# Editing a helical minibinder against a bacterial nucleotidyltransferase domain

The starting design is a 65-residue minibinder that lays two helices against its target, a bacterial nucleotidyltransferase domain-containing protein.

Target sequence: MPGIFFPSSSPRFADPGRTVAELKTLSSALGERNALIERICLFGSYAEGNACARSDADVLVVLSRDRRPVRERLEEFLLAFADAPVPVDVLVCTRSELDEARKEGNRFMNRAASGIDLYRRV

Starting binder: SLEERIEELERAMEKVVERYLVNIEALKEEGESEEEIEFVAERMENVRNRFMELIDEAKEELAAQ

This is the structural model for those sequences.
């Protein structure tokens, strides 16, 4: 994936800070209505500060517990993030799945979980 | 209802696919490489397929009632 500079002062480009703020608003609403959500993390270009107006956002949802297959967990989040100002690529896991992947040295999951917190349950 | 769930999923899929298509067209107009455009198109198709799997499952449930 090529690096994309986002001009910080240009009125012609989407404001990444505004996009992140809108994602935080959507994520907080999700956390308020679904007690199983522990965290929602933003990663990829938006978290690394190199997103542009055409970038999609990468989001990881971490649930405390869910025995369903990963695909069946996705519907709520696909629906919720369909209203985001940019396209969102949503991944969903449980906390135990995340812990196991990180213990095994999974670089992708480590990077995803180290991104920006859009929502964290206190 | 299952019918309402299917309609909601279809509307959500349409919104997301439309946003990707607008972005792909903009990349083409900006002269982006064919490789980059195809990468974004692949991301769009992956998301569309995730919606379609849920839609197909819901339609199968509806047909079984």
């Amino acid at each position: 994936m090529p690096g994309i500079f986002f001009p910080s002062s240009s009125p012609r480009f989407a404001d990444p800070g505004r996009t992140v703020a809108e994602l935080k608003t959507l994520s907080s609403a999700l956390g308020e209505r679904n007690a199983l959500i522990e965290r929602i993390c933003l990663f990829g270009s938006y978290a690394e500060g190199n997103a542009c107006a055409r970038s999609d956002a990468d989001v990881l949802v971490v649930l405390s517990r869910d025995r369903r297959p990963v695909r069946e967990r996705l519907e709520e989040f696909l629906l919720a993030f369909a209203d985001a100002p940019v396209p969102v690529d949503v991944l969903v896991c449980t906390r135990s799945e995340l812990d196991e992947a990180r213990k095994e040295g999974n670089r992708f999951m480590n990077r995803a979980a180290s991104g920006i917190d859009l929502y964290r349950r206190v | 209802s299952l019918e309402e769930r299917i309609e909601e999923l279809e509307r959500a899929m349409e919104k997301v696919v439309e946003r990707y298509l607008v972005n792909i067209e903009a990349l083409k107009e900006e002269g982006e490489s064919e490789e980059e455009i195809e990468f974004v198109a692949e991301r769009m198709e992956n998301v569309r397929n995730r919606f379609m799997e849920l839609i197909d499952e819901a339609k199968e449930e509806l047909a079984a009632q």

The binder's first helix runs from the target's helical Glu75 and Leu79 to its loop residues Pro87, Asp56 and Arg54. The second covers target Leu74 and Leu78 and offers arginines to Asp56, Asp58 and Asp89.

All structures and binding outcomes here are computational estimates, and none has been measured. Each mutant is made from, and compared with, the best design so far, called the baseline. Edited residues always belong to the binder.

## Alanine in place of Leu9, tyrosine in place of Arg43

It would seem that these edits leave predicted affinity far lower. In the baseline, Leu9 rests on target Glu75 and Leu79, while Arg43 forms salt bridges with target Asp56, Asp58 and Asp89. Lost bulk or lost charge could be responsible, but the mutant cannot be placed reliably.

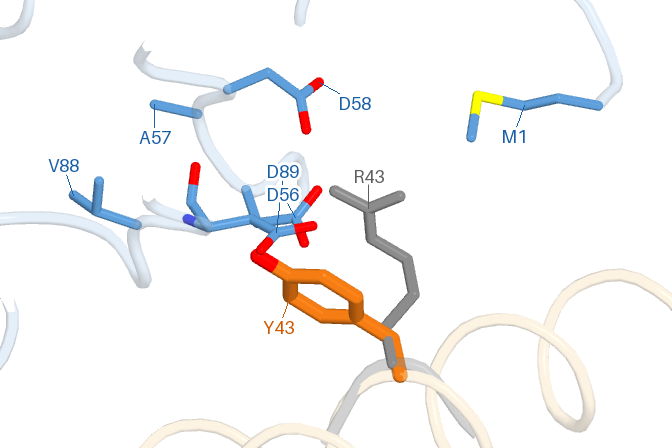
Tyrosine in place of Arg43, overlaid on the baseline pose near Asp56, Asp58 and Asp89, with the old side chain gray, the new orange and target residues blue. Here and below, any dashes link polar atoms that lie close in one sampled model; some don't hold up in repeat predictions, and the text doesn't count them.

## Valine in place of Leu54

Predicted binding after this edit is stronger. On the second helix, leucine meets only target Glu75, whereas valine nestles among Arg71, Leu74, Glu75 and Leu78. The shorter, branched side chain probably fits more closely, outweighing two lost links: binder Arg43 to target Asp89, and binder Arg50 to the target's Val90 backbone. This mutant becomes the baseline.

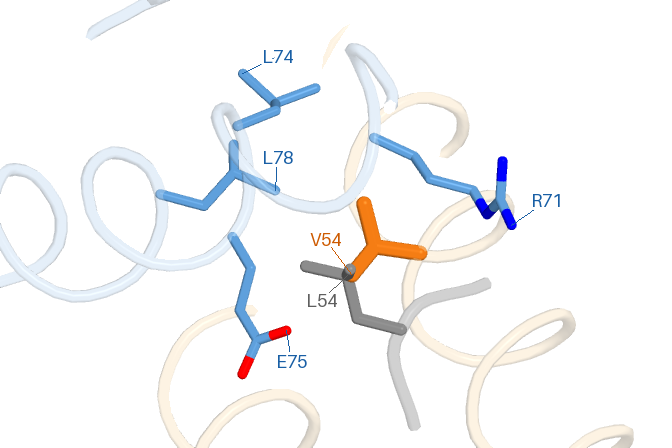
Valine in place of Leu54, beside target Arg71, Leu74, Glu75 and Leu78.

## Tryptophan in place of Tyr20, leucine in place of Arg50

For this pair, computed binding moves sharply downward. Tyr20 hydrogen-bonds to target Asp56 and leans on Pro87, but tryptophan finds no lasting partner. Leu50 reaches target Leu78, giving up arginine's salt bridge with Asp89 and contact with Leu91. Both edits remove polar partners for aspartates, so either could matter.

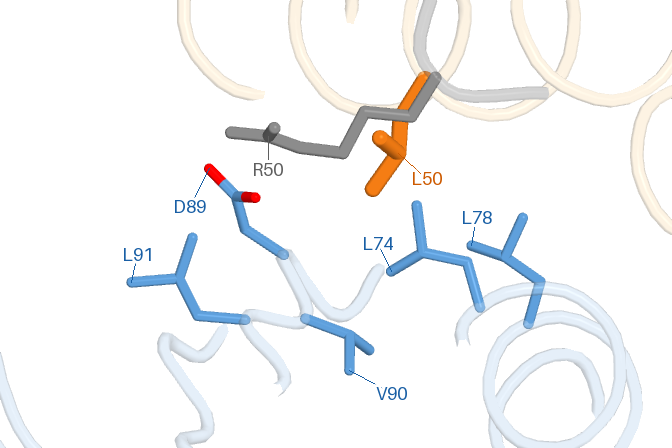
Leucine in place of Arg50, near target Leu78, Asp89 and Leu91.

## Glycine in place of Ala26, lysine in place of Glu30

This mutant is predicted to bind much more weakly than the baseline. Ala26 touches target Arg54 and Glu30 pairs with its charge. Neither replacement keeps contact, the binder shifts, and its Leu27 also leaves that arginine. Glycine may loosen the helix and lysine may repel the arginine, but their effects are not separated.

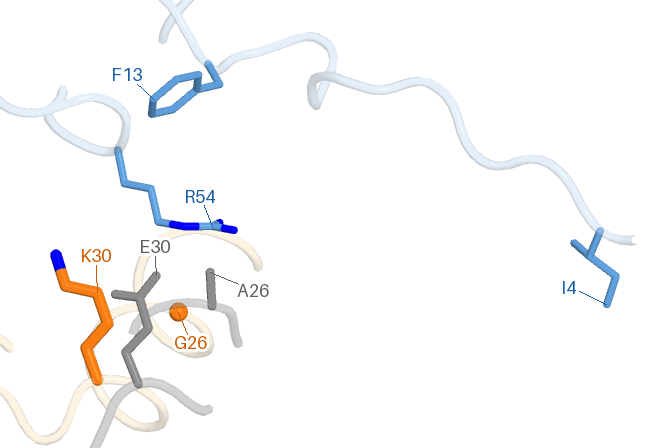
Glycine in place of Ala26 and lysine in place of Glu30, near target Phe13 and Arg54.

## Arginine in place of Leu27

This edit appears to leave modelled affinity far lower. Like leucine, the arginine lies against target Arg54, but it brings a like charge close, and binder Ala26 loses its contact there. Repulsion is a likely cause.

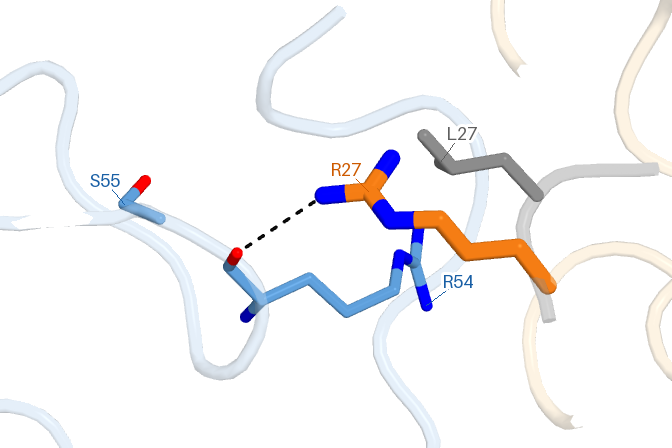
Arginine in place of Leu27, beside target Arg54 and Ser55.

## Arginine in place of both Ala26 and Glu57

Binding after these edits is expected to be much weaker. In the baseline, Ala26 touches target Arg54 and Glu57 touches target Arg71. Each edit could set arginine against arginine, though no dependable pose emerges to confirm this.

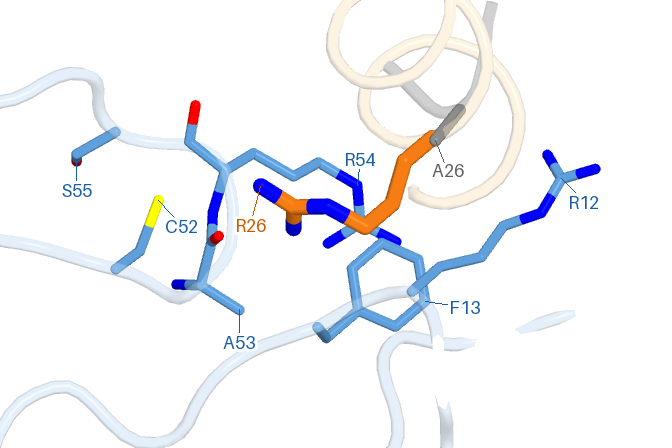
Arginine in place of Ala26, overlaid on the baseline pose near target Arg12, Phe13 and Arg54.

## Glycine in place of Leu27, serine in place of Phe51

Here the predicted direction is steeply downward. Leu27 covers target Arg54 and Phe51 covers target Leu78, while their small replacements only graze them. Binder Ala26 also loses contact. New salt bridges, from binder Glu32 to target Arg54 and binder Arg43 to target Asp89, apparently cannot repay the lost nonpolar packing.

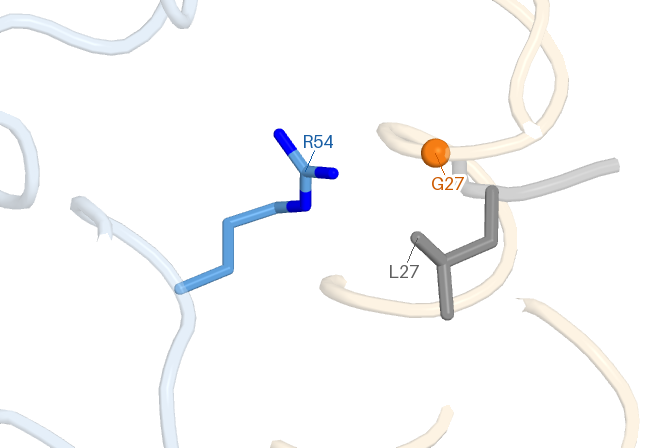
Glycine in place of Leu27, beside target Arg54.

## Methionine in place of Arg5, leucine in place of Phe51

With these edits, the binder is a far weaker predicted hit than the baseline. Methionine cannot reproduce Arg5's salt bridge with target Glu75, and leucine offers target Leu78 less surface than phenylalanine. Without a trustworthy pose, both explanations remain tentative.

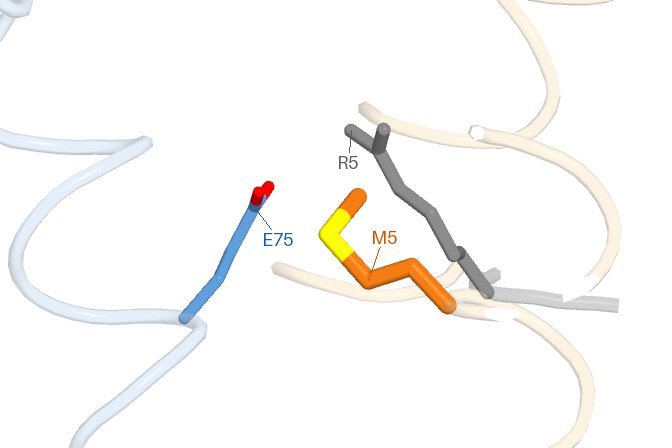
Methionine in place of Arg5, beside target Glu75.

## Serine in place of Glu8, lysine in place of Arg19

It would seem that this pair leaves predicted affinity higher. Position 8 only brushes target Leu79, before and after. In the baseline, Arg19 hydrogen-bonds to the target's Ala84 backbone. Lysine keeps that bond, adds one to the Ala82 backbone and lies along Val86 and Pro87. Binder Ala12 and Val16 also gain contact with target Leu79 and Pro87, respectively.

The slimmer lysine may suit this loop better, although it is not tested alone. Both edits join Val54 in the baseline.

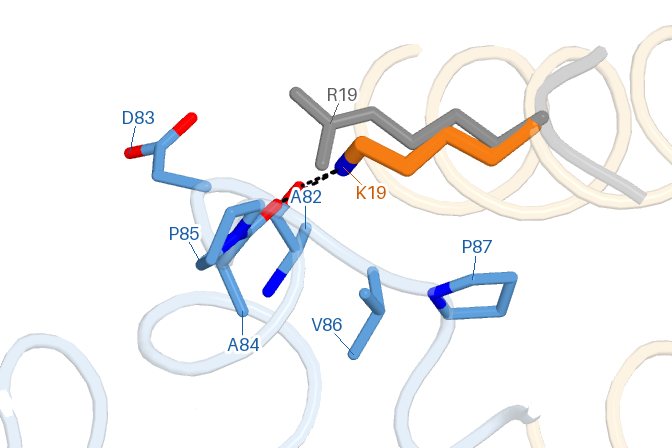
Lysine in place of Arg19, beside target Ala82, Ala84, Val86 and Pro87.

## Lysine in place of Ser8

Modelled binding after this edit is about the same, so serine stays. Both residues merely skim target Leu79, suggesting a tolerant position at the interface's edge.

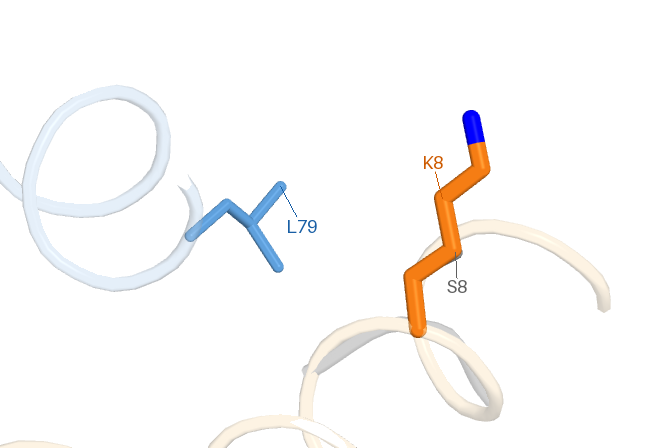
Lysine in place of Ser8, near target Leu79.

## Lysine in place of Glu32, glutamate in place of Val54

Computed binding for this pair moves downward. Position 32, in the binder's loop, has no stable target contact either way. Glu54 still touches target Arg71, but gives up valine's packing with Leu74, Glu75 and Leu78 and brings negative charge near Glu75. That mismatch is the likelier cause.

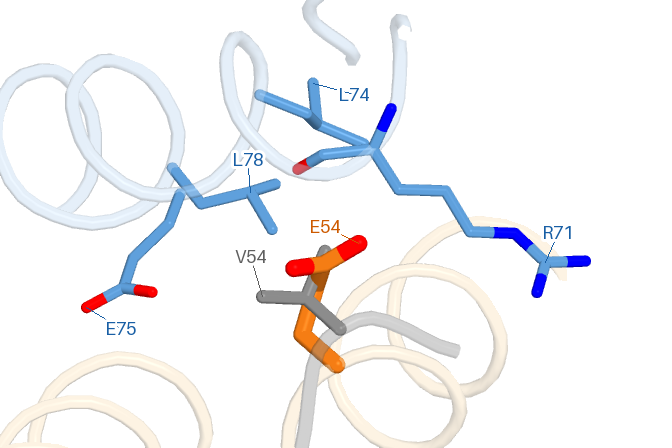
Glutamate in place of Val54, beside target Arg71, Leu74, Glu75 and Leu78.

## Methionine in place of Glu30

This mutant is predicted to be comparable to the baseline, which stays. The salt bridge with target Arg54 disappears, and methionine only grazes target Phe13. The bridge therefore seems dispensable, so its loss alone probably does not explain the earlier Gly26 and Lys30 result.

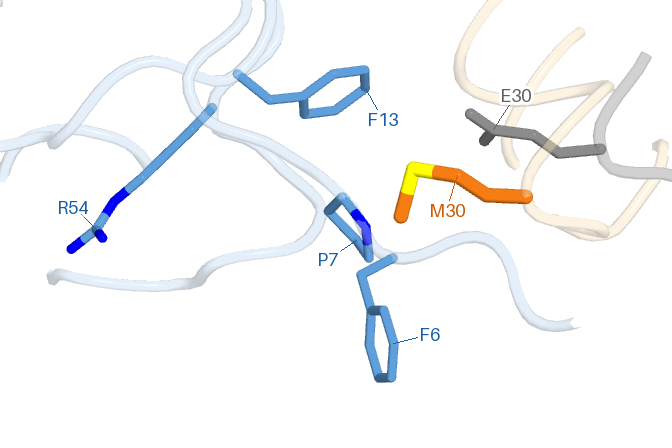
Methionine in place of Glu30, near target Phe13 and Arg54.

## Glutamate in place of Arg11, leucine in place of Val54

These edits appear to leave predicted affinity lower. Neither residue at position 11 engages the target steadily. The restored leucine keeps target Arg71 and Glu75 but loses Leu74 and Leu78. Binder Arg43 and Arg50 recover their earlier polar links, apparently without compensating. This agrees with the earlier preference for valine, though Glu11 may contribute.

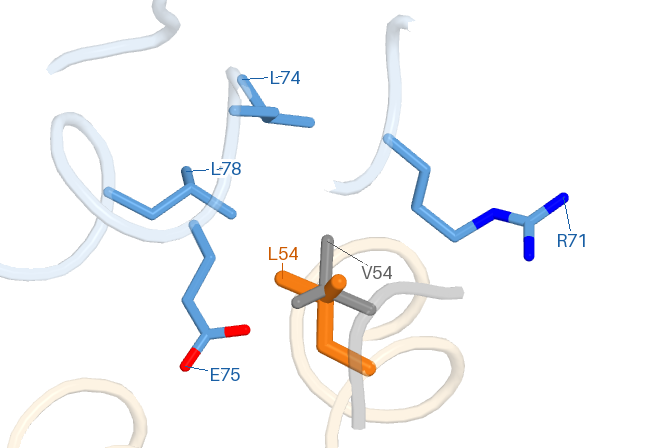
Leucine in place of Val54, beside target Arg71, Leu74, Glu75 and Leu78.

## Aspartate in place of both Glu30 and Glu61

Expected binding after these edits is essentially unchanged, and neither is kept. Asp30 preserves the salt bridge with target Arg54. Asp61 avoids glutamate's close approach to the like charge of target Glu72, with no evident net benefit.

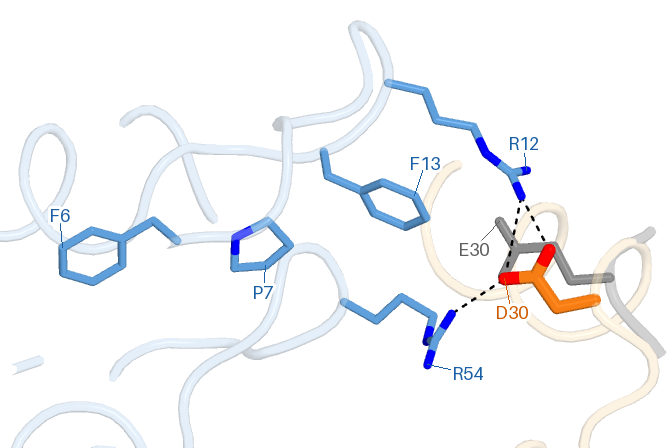
Aspartate in place of Glu30, near target Arg12, Phe13 and Arg54.

## Alanine in place of Glu32

Predicted binding moves in neither direction, and the baseline stands. Neither side chain holds a target contact from this loop position, which probably explains the tolerance.

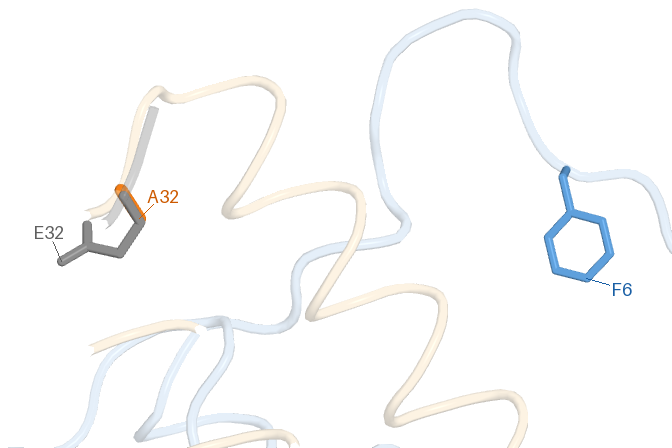
Alanine in place of Glu32, with target Phe6.

## Aspartate in place of Glu53

With this edit, the binder is modelled as roughly equal to the baseline, so glutamate remains. Aspartate settles against target Arg71, which glutamate only skims, but the closer contact brings no clear gain.

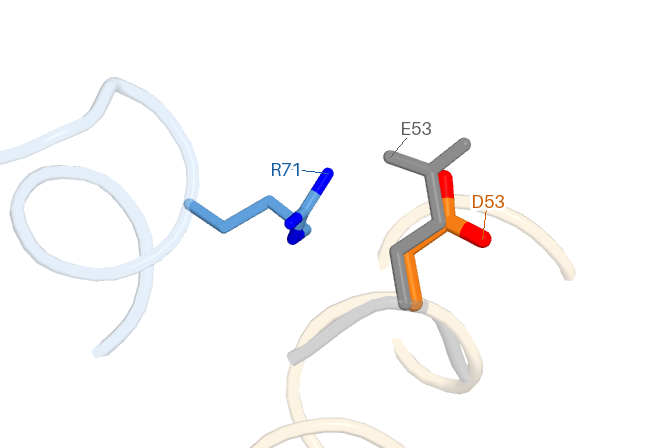
Aspartate in place of Glu53, beside target Arg71.

## Serine in place of Leu9, valine in place of Leu27

It would seem that this pair leaves computed affinity lower. Serine scarcely reaches target Glu75 and Leu79, where Leu9 packs, and valine loses Leu27's hold on target Arg54. Binder Val22 gains target Arg12 while binder Val16 loses target Pro87. Either shortened side chain could account for the decline.

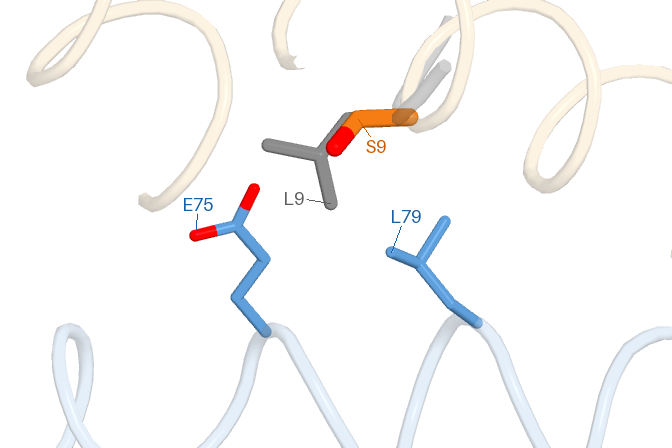
Serine in place of Leu9, near target Glu75 and Leu79.

## The final design

The best design carries valine in place of Leu54, serine in place of Glu8 and lysine in place of Arg19. It has a confidently modelled interface and is predicted to bind far better than the start.

Final binder: SLEERIESLERAMEKVVEKYLVNIEALKEEGESEEEIEFVAERMENVRNRFMEVIDEAKEELAAQ

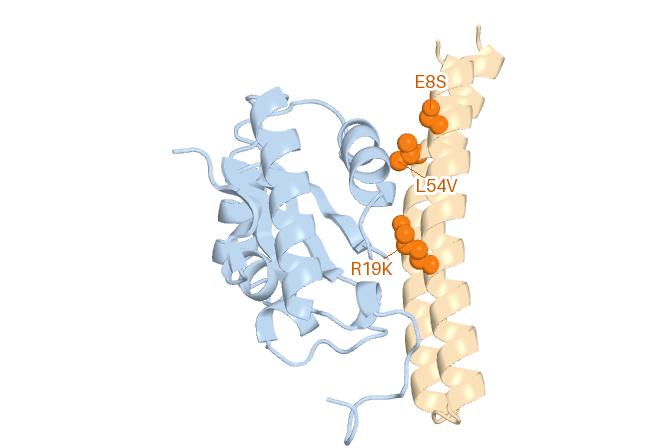
The final complex, with the target pale blue, the binder pale orange and the changed side chains Ser8, Lys19 and Val54 as orange spheres.

## What this target wants from a binder

Against the target's Leu74, Leu78 and Leu79, the predictions favor fitted nonpolar side chains: binder Val54, Phe51 and Leu9. Valine has the clearest support, since the other two are only changed alongside further edits.

They also favor complementing the target's acids with binder Arg5 at Glu75, Tyr20 and Arg43 at Asp56, and Arg50 at Asp89, while Lys19 bonds to the backbone of target Ala82 and Ala84. This evidence likewise comes from paired edits.

Around target Arg54, the models prefer small Ala26 and nonpolar Leu27 on the binder, with the salt bridge from position 30 optional. Binder positions 8, 32, 53 and 61 appear to tolerate some change. The predictions argue against positive charge beside target Arg54, negative charge at binder position 54, and shrinking binder Leu9, Leu27 or Phe51.